Biochemist: The site on our target, a DUF6968 family protein from Longimicrobium sp., puts a strand's polar backbone beside a partly greasy helix, with charges around the rim. How does a small protein satisfy the hydrogen bonds and cover the grease at once?

The target sequence is: MSEDNFDDRVIAERELEMAGEHPRRVVVRMSVPVRVADGEWGCPFQIRGAGDERVRTAYGVDGVQALQLCMEMIRADLGALQRCHRLTWLGEDDLGF

The starting minibinder, of 71 residues, is: MSEEEVEEIVEEVLKNVPDGEVAAAAFEILSRIAKKFGEDIDESYIKVKFKHKGNNYELILDGDDLRILLQ

Co-folded model of the target and the binder:
Amino acid sequence: MSEDNFDDRVIAERELEMAGEHPRRVVVRMSVPVRVADGEWGCPFQIRGAGDERVRTAYGVDGVQALQLCMEMIRADLGALQRCHRLTWLGEDDLGF
Amino acid sequence: MSEEEVEEIVEEVLKNVPDGEVAAAAFEILSRIAKKFGEDIDESYIKVKFKHKGNNYELILDGDDLRILLQ
Repeated sequence: MSEDNFDDRVIAERELEMAGEHPRRVVVRMSVPVRVADGEWGCPFQIRGAGDERVRTAYGVDGVQALQLCMEMIRADLGALQRCHRLTWLGEDDLGF
Repeated sequence: MSEEEVEEIVEEVLKNVPDGEVAAAAFEILSRIAKKFGEDIDESYIKVKFKHKGNNYELILDGDDLRILLQ
């Protein structure tokens, strides 16, 4: 999924705070799952403000599975960031993914 | 990467997974493979086949994207 299609199809965002000498926002963005082939659905996502802003896609056998896998990938990426940074949601370490 | 070790990971993860949790199980399989084999797989193409309750799945990590396919 290209970035120009991604921005128009974002269905959810979560704003996180990354602490440090220069506190900043990290924004998780997810786009609508779409059918890309027979039996293949893609759910694109992006994590902005943390150094890697590429759009990545989770693929599943239907849109629900693609969305579920997308959430797993987001959770793992945020967990990796939390090993090196204080990253919070609404002031808490539990980011809700 | 040893095929036998991958098969052991797949078998262990899939013991009691409900049908609605295959996405989480697939990601757990990948996570265990990454942990066991370290940096050798972080930037490589990975394809793992697994069977769950009569369905043949294929898990593919290709660069930054992750796919679950039904065969």

Structural biologist: Every structure and outcome here comes from computation, not measurement. The binder lays its third strand along the target's, with Leu66 and Ile68 making backbone hydrogen bonds to target Tyr59. Their side chains, with Ala23 and Phe27 from the binder's second helix, cover the target helix around Leu69. Binder Asp64 and Arg67 form salt bridges with target Arg54 and Glu40, respectively.

Biochemist: Every change is to the binder, and each variant is compared with the incumbent, the best design so far. What does Leu66Phe with Ile68Glu do?

Structural biologist: That variant is less likely to bind, by the model, so the start remains the incumbent. Leu66 lies against target Leu69 and Met73, and Ile68 against target Gln65 and Leu69; the variant cannot be placed reliably. A bulky ring or a buried charge could be responsible, but the two arrive together.

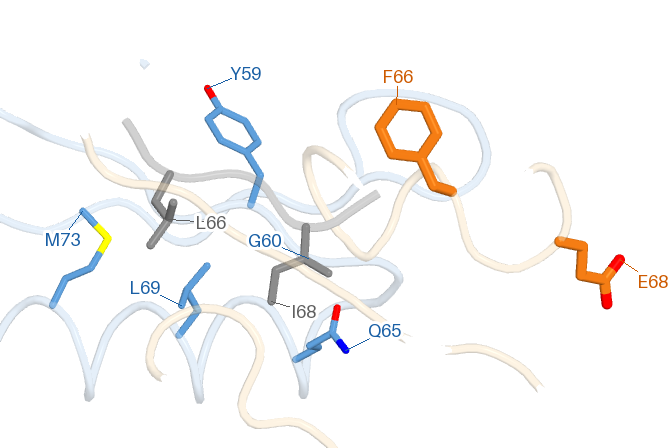
Leu66Phe and Ile68Glu overlaid on the earlier pose near target Tyr59, Gln65, Leu69 and Met73, with old side chains gray, new ones orange and target residues blue. In every panel, a dashed line is a polar contact in that particular model; some don't hold up in repeat predictions, and the text doesn't count them.

Biochemist: And Ile68Leu with Leu70Asn, on the same strand?

Structural biologist: The model again makes binding less likely, and both are dropped. Binder Leu70 only grazes target Val61, whereas Ile68 sits within the interface. That makes position 68 my suspect, though no dependable arrangement emerges to check.

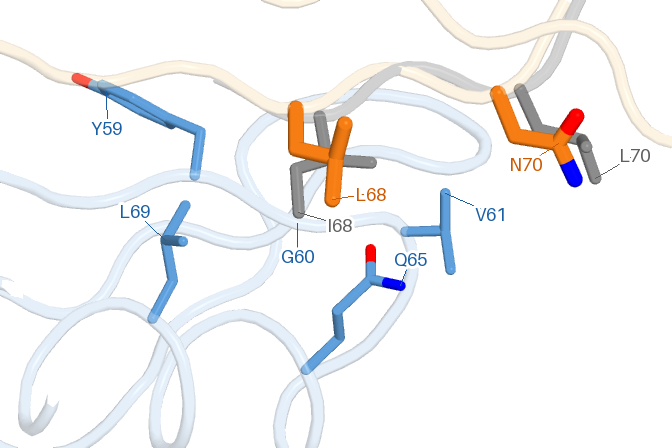
Ile68Leu and Leu70Asn beside target Tyr59, Val61, Gln65 and Leu69.

Biochemist: What about Asp64Gly, in the loop before that strand, with Leu66Val?

Structural biologist: This pair is more likely to bind, by the model, and becomes the incumbent. Val66 keeps leucine's contacts and adds backbone hydrogen bonding with target Thr57. Gly64 gives up the salt bridge to target Arg54, but its backbone bonds to target Arg56. Meanwhile Arg54 finds new partners in binder Asp42 and the backbone of binder Gly63. Glycine's flexibility may let the loop settle closer, and valine suits strands, but this variant cannot divide the credit.

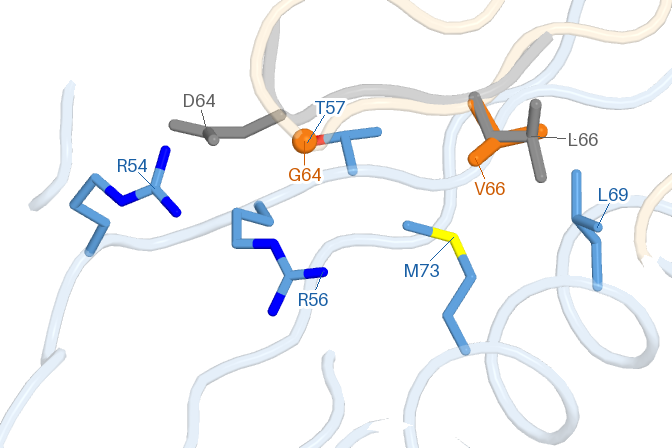
Leu66Val and Asp64Gly with target Arg54, Arg56, Thr57, Leu69 and Met73.

Biochemist: How does Ile68Phe fare alone?

Structural biologist: Predicted binding becomes far less likely, and isoleucine stays. The model no longer settles on a position for the binder. Phenylalanine is hydrophobic too, so I infer that the space beside target Gln65 and Leu69 demands a particular shape.

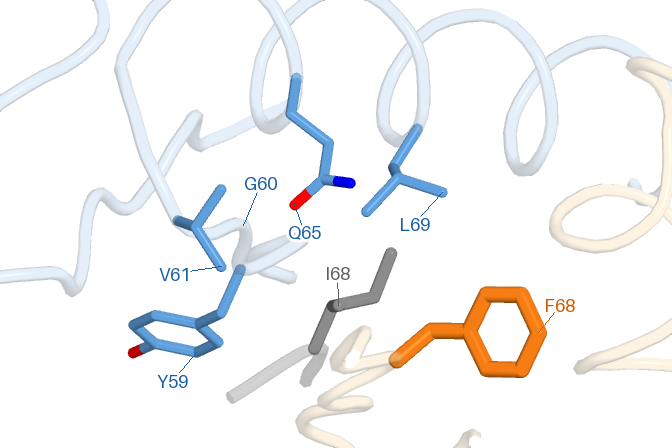
Ile68Phe near target Tyr59, Gln65 and Leu69.

Biochemist: And Ile68Asn?

Structural biologist: It too is far less likely to bind, by the model, and is set aside. No trustworthy complex is predicted. Asparagine is near isoleucine in size, but it would probably press a polar amide against target Leu69, and it favors strands less.

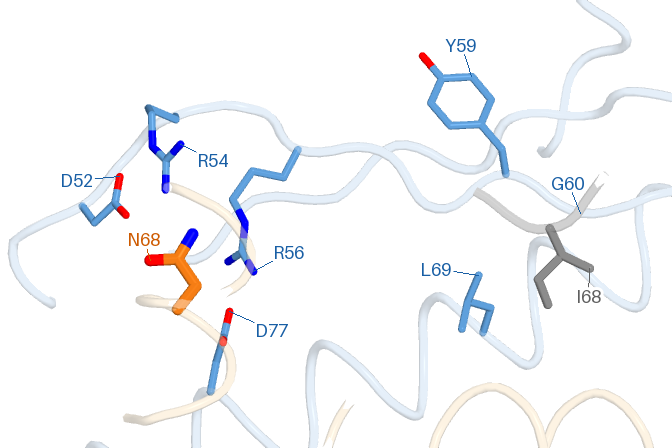
Ile68Asn overlaid on the earlier pose, with target residues including Tyr59, Gly60 and Leu69.

Biochemist: Take Phe27Ala, in the second helix, with Ile68Leu.

Structural biologist: The computed chance of binding falls sharply, leaving the incumbent in place. Phe27 spans target Leu69, Glu72, Met73 and Ala76, and alanine could cover little of that patch. But the variant's placement is uncertain, and position 68 changes too, so I cannot blame the missing ring alone.

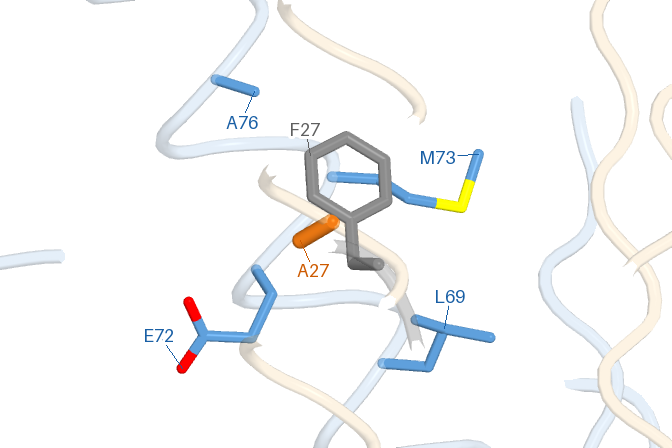
Phe27Ala facing target Leu69, Glu72, Met73 and Ala76.

Biochemist: What happens with Val22His, also in that helix, and Val66Thr?

Structural biologist: By the model, the pair is much less likely to bind, and neither is kept. Binder Val22 merely brushes target Gln65, while Val66 rests on target Leu69 and Met73. Threonine has valine's shape but brings a hydroxyl to that greasy surface. That is a plausible cost, though without a reliable structure histidine remains a suspect too.

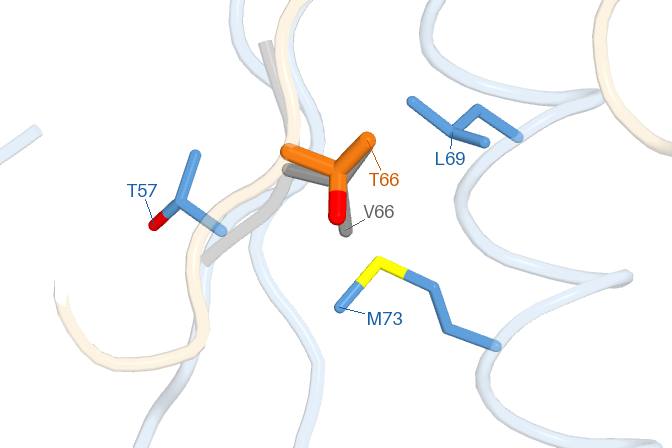
Val66Thr beside target Thr57, Leu69 and Met73.

Biochemist: And Met1Pro, at the amino terminus, with Leu61Arg in the second strand?

Structural biologist: The model rates this variant more likely to bind, and it takes over as incumbent. Neither position touches the target steadily, before or after, and the salt bridge from binder Asp42 to target Arg54 disappears. The contacts don't explain the gain.

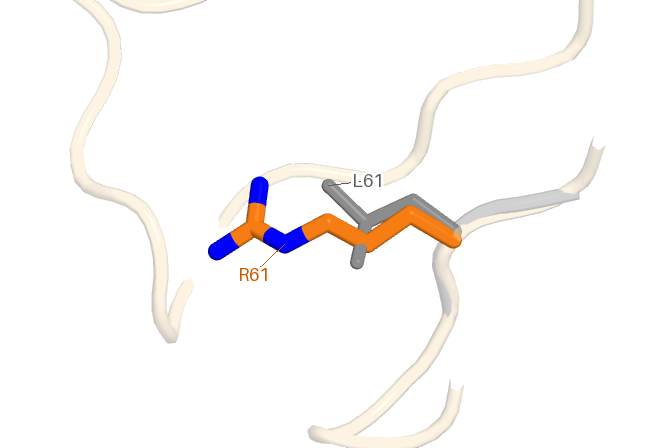
Leu61Arg, with no target residue close enough to be drawn.

Biochemist: What of Ala23Gly with Asp65Asn?

Structural biologist: Binding is far less likely in the prediction, so both are discarded. Binder Ala23 nestles against target Gln68 and Leu69. Binder Asp65 hydrogen-bonds to the backbone of target Thr57 and touches that residue and Tyr59. The variant finds no convincing fit. Glycine removes a methyl and can loosen a helix, while asparagine removes a charge; either could matter.

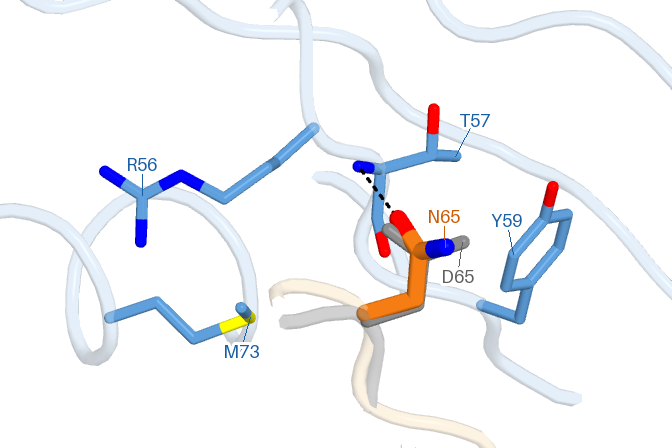
Asp65Asn near target Arg56, Thr57, Tyr59 and Met73.

Biochemist: What does Asp65Leu do by itself?

Structural biologist: It leaves the design much less likely to bind, by the model, and aspartate stays. The predicted docking becomes unreliable, this time from a single change. Leucine's side chain cannot hydrogen-bond to the backbone of target Thr57, which suggests that aspartate helps hold the strands in register.

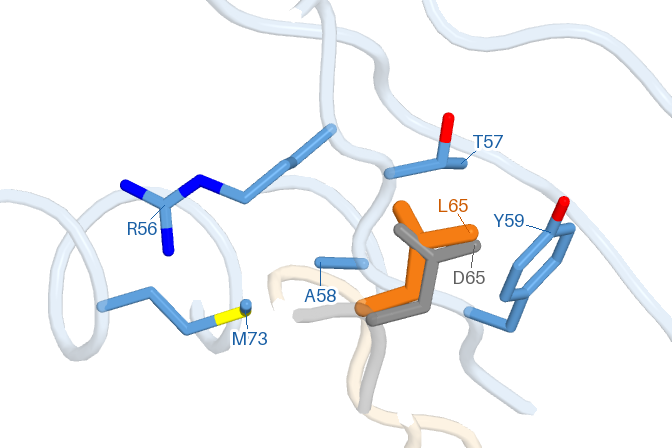
Asp65Leu overlaid on the earlier pose, by target Arg56, Thr57, Ala58 and Tyr59.

Biochemist: Consider Asp42Ser, in a loop, with Ile68Leu.

Structural biologist: The modelled likelihood of binding drops steeply, and the incumbent stands. Binder position 42 has no steady contact with either residue there. Leu68 keeps the backbone bonding to target Tyr59 and still touches Gln65, but loses target Leu69. Leucine branches one carbon further out than isoleucine, so it may miss that surface. This fits all the leucine variants, though each carries a second change.

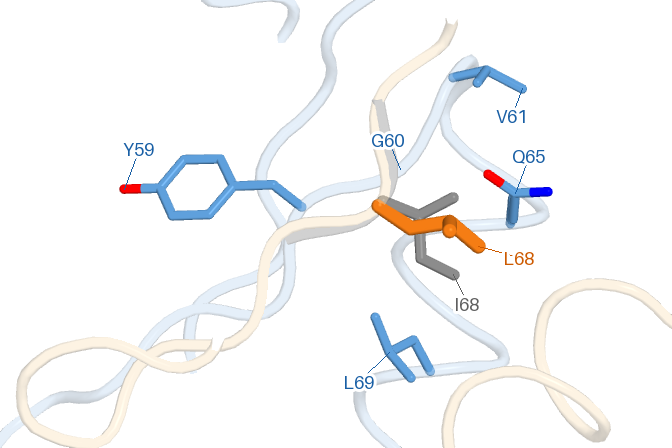
Ile68Leu with target Tyr59, Gln65 and Leu69.

Biochemist: And Val66Leu, restoring the starting residue?

Structural biologist: It is about as likely to bind, by the model, so valine remains. Leucine keeps the backbone bonds to target Thr57 and Tyr59 and the contacts with Leu69 and Met73, although binder Ala24 loses touch with target Glu72. The Thr57 bond evidently does not need valine, which hints that Asp64Gly drove the earlier gain.

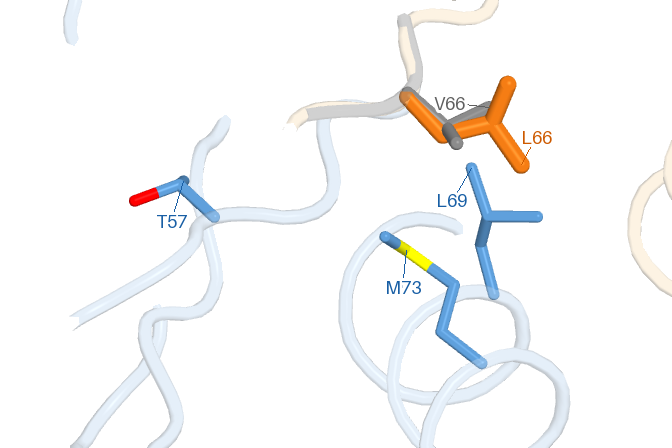
Val66Leu next to target Thr57, Leu69 and Met73.

Biochemist: How about Asp42Glu?

Structural biologist: The predicted chance of binding hardly moves, and the change is not adopted. Aspartate has no steady partner in the incumbent, while the longer glutamate comes near target Asp52. Those like charges seem to cost little, perhaps because water screens them at the rim.

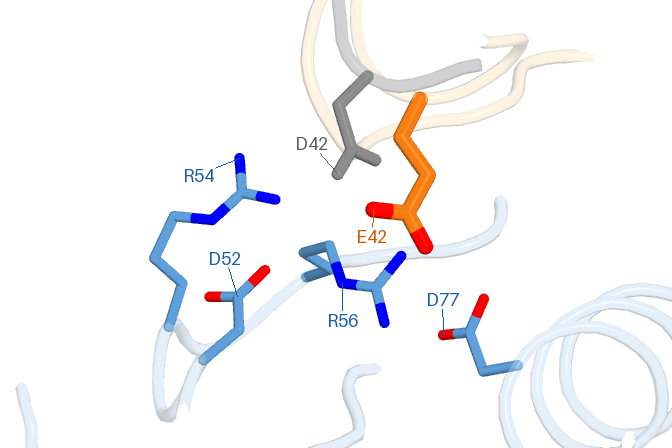
Asp42Glu near target Asp52, Arg54, Arg56 and Asp77.

Biochemist: What does Phe27Ile give?

Structural biologist: A design that is more likely to bind, by the model, and a new incumbent. Isoleucine retains target Leu69, Glu72 and Met73 while letting go of Ala76. I infer that a compact hydrophobic side chain fits between the helices more comfortably than the ring, even though it reaches less of the target.

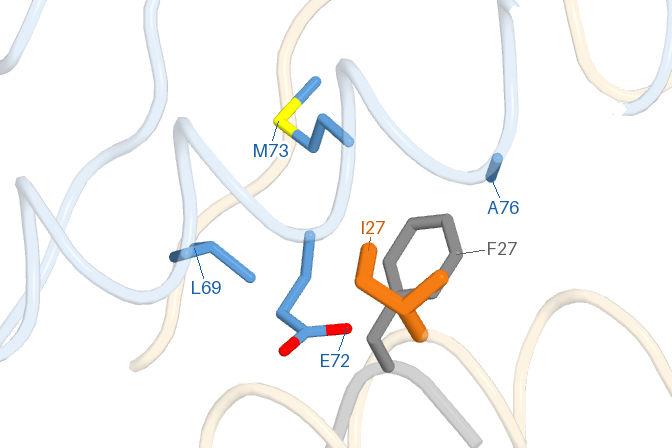
Phe27Ile facing target Leu69, Glu72, Met73 and Ala76.

Biochemist: And Lys51Glu, in the first strand?

Structural biologist: Binding is neither more nor less likely to any clear degree in the model, so lysine stays. Neither residue makes lasting contact with the target, which is presumably why reversing the charge matters so little.

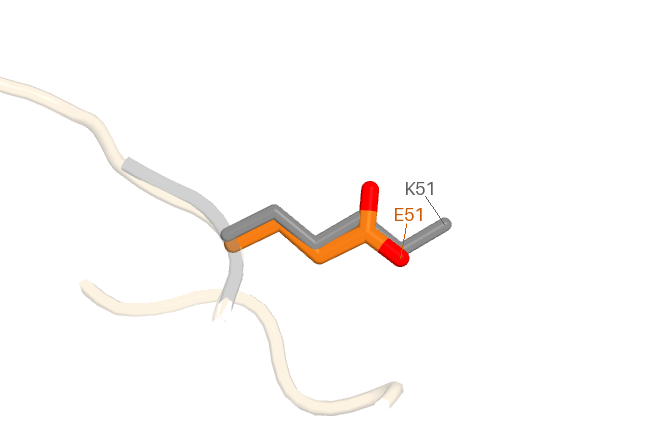
Lys51Glu, with no target residue near enough to be shown.

Biochemist: What about Leu70Arg?

Structural biologist: The model finds it roughly as likely to bind, and the incumbent is unchanged. Arginine skims target Val61 just as leucine does. This position apparently need not be hydrophobic, which supports suspecting Ile68Leu in the variant with Leu70Asn.

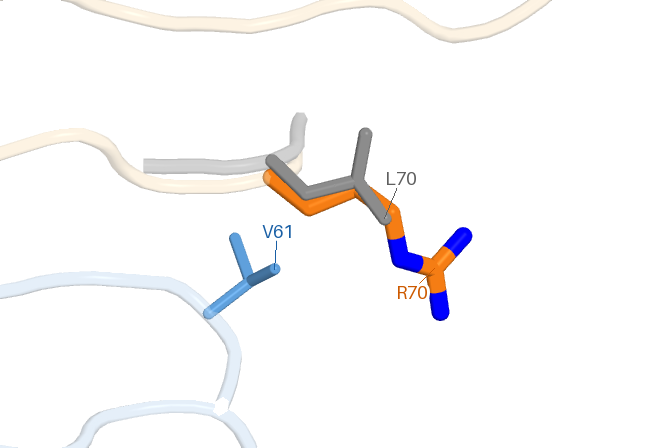
Leu70Arg beside target Val61.

Biochemist: And Asp65Gly with Arg67Asn?

Structural biologist: That combination is far less likely to bind, by the model, and is not carried forward. The binder has no well-defined position. Glycine lacks a side chain to reach the backbone of target Thr57, and asparagine cannot reproduce Arg67's salt bridge with target Glu40 and may cover less of Tyr59. Their separate costs are unknown.

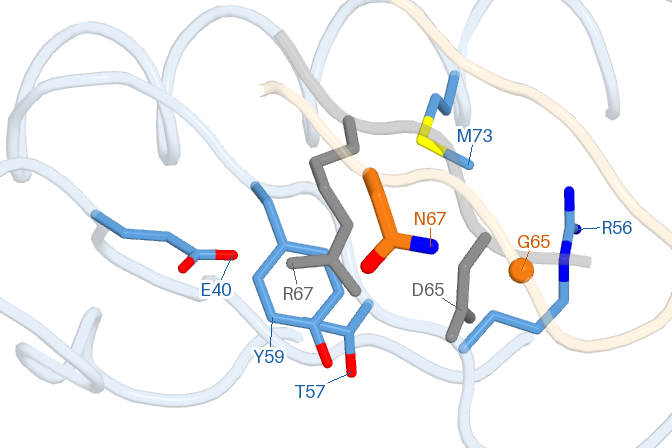
Asp65Gly and Arg67Asn overlaid on the earlier pose, near target Glu40, Thr57 and Tyr59.

Biochemist: Which design comes out best overall?

Structural biologist: The one carrying Met1Pro, Phe27Ile, Leu61Arg, Asp64Gly and Leu66Val. By the model it is far more likely to bind than the start, and its interface is predicted with confidence.

Its sequence is: PSEEEVEEIVEEVLKNVPDGEVAAAAIEILSRIAKKFGEDIDESYIKVKFKHKGNNYELIRDGGDVRILLQ

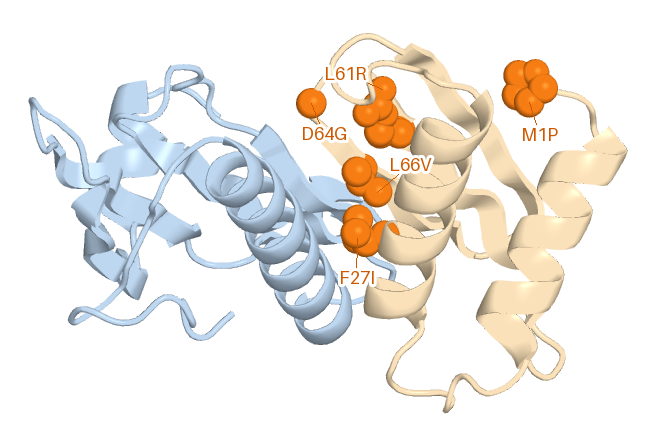
The whole final complex, with the target pale blue, the binder pale orange and side chains that differ from the start as orange spheres.

Biochemist: So what does this target want from a binder?

Structural biologist: The predictions favor a strand paired with the backbone of target Thr57 and Tyr59, with side chains alternating in character. Binder positions 66 and 68 supply hydrophobic cover. Valine or leucine serves at 66, against target Leu69 and Met73, while 68 favors isoleucine over every replacement tried. Between and beside them, the favored design keeps Asp65 for the backbone of target Thr57 and Arg67 for target Glu40, though arginine is never changed alone. Glycine at binder position 64 appears to help the loop meet target Arg56.

On the binder's helix, the predictions favor isoleucine over phenylalanine at 27, with alanines at 23 and 24 lying close to the target helix. Binder positions 42, 51 and 70 tolerate the charged replacements tried singly. What the predictions advise against is giving up aspartate at 65, putting a polar, aromatic or differently branched side chain at 68 and, less certainly, bringing a ring or a hydroxyl to 66.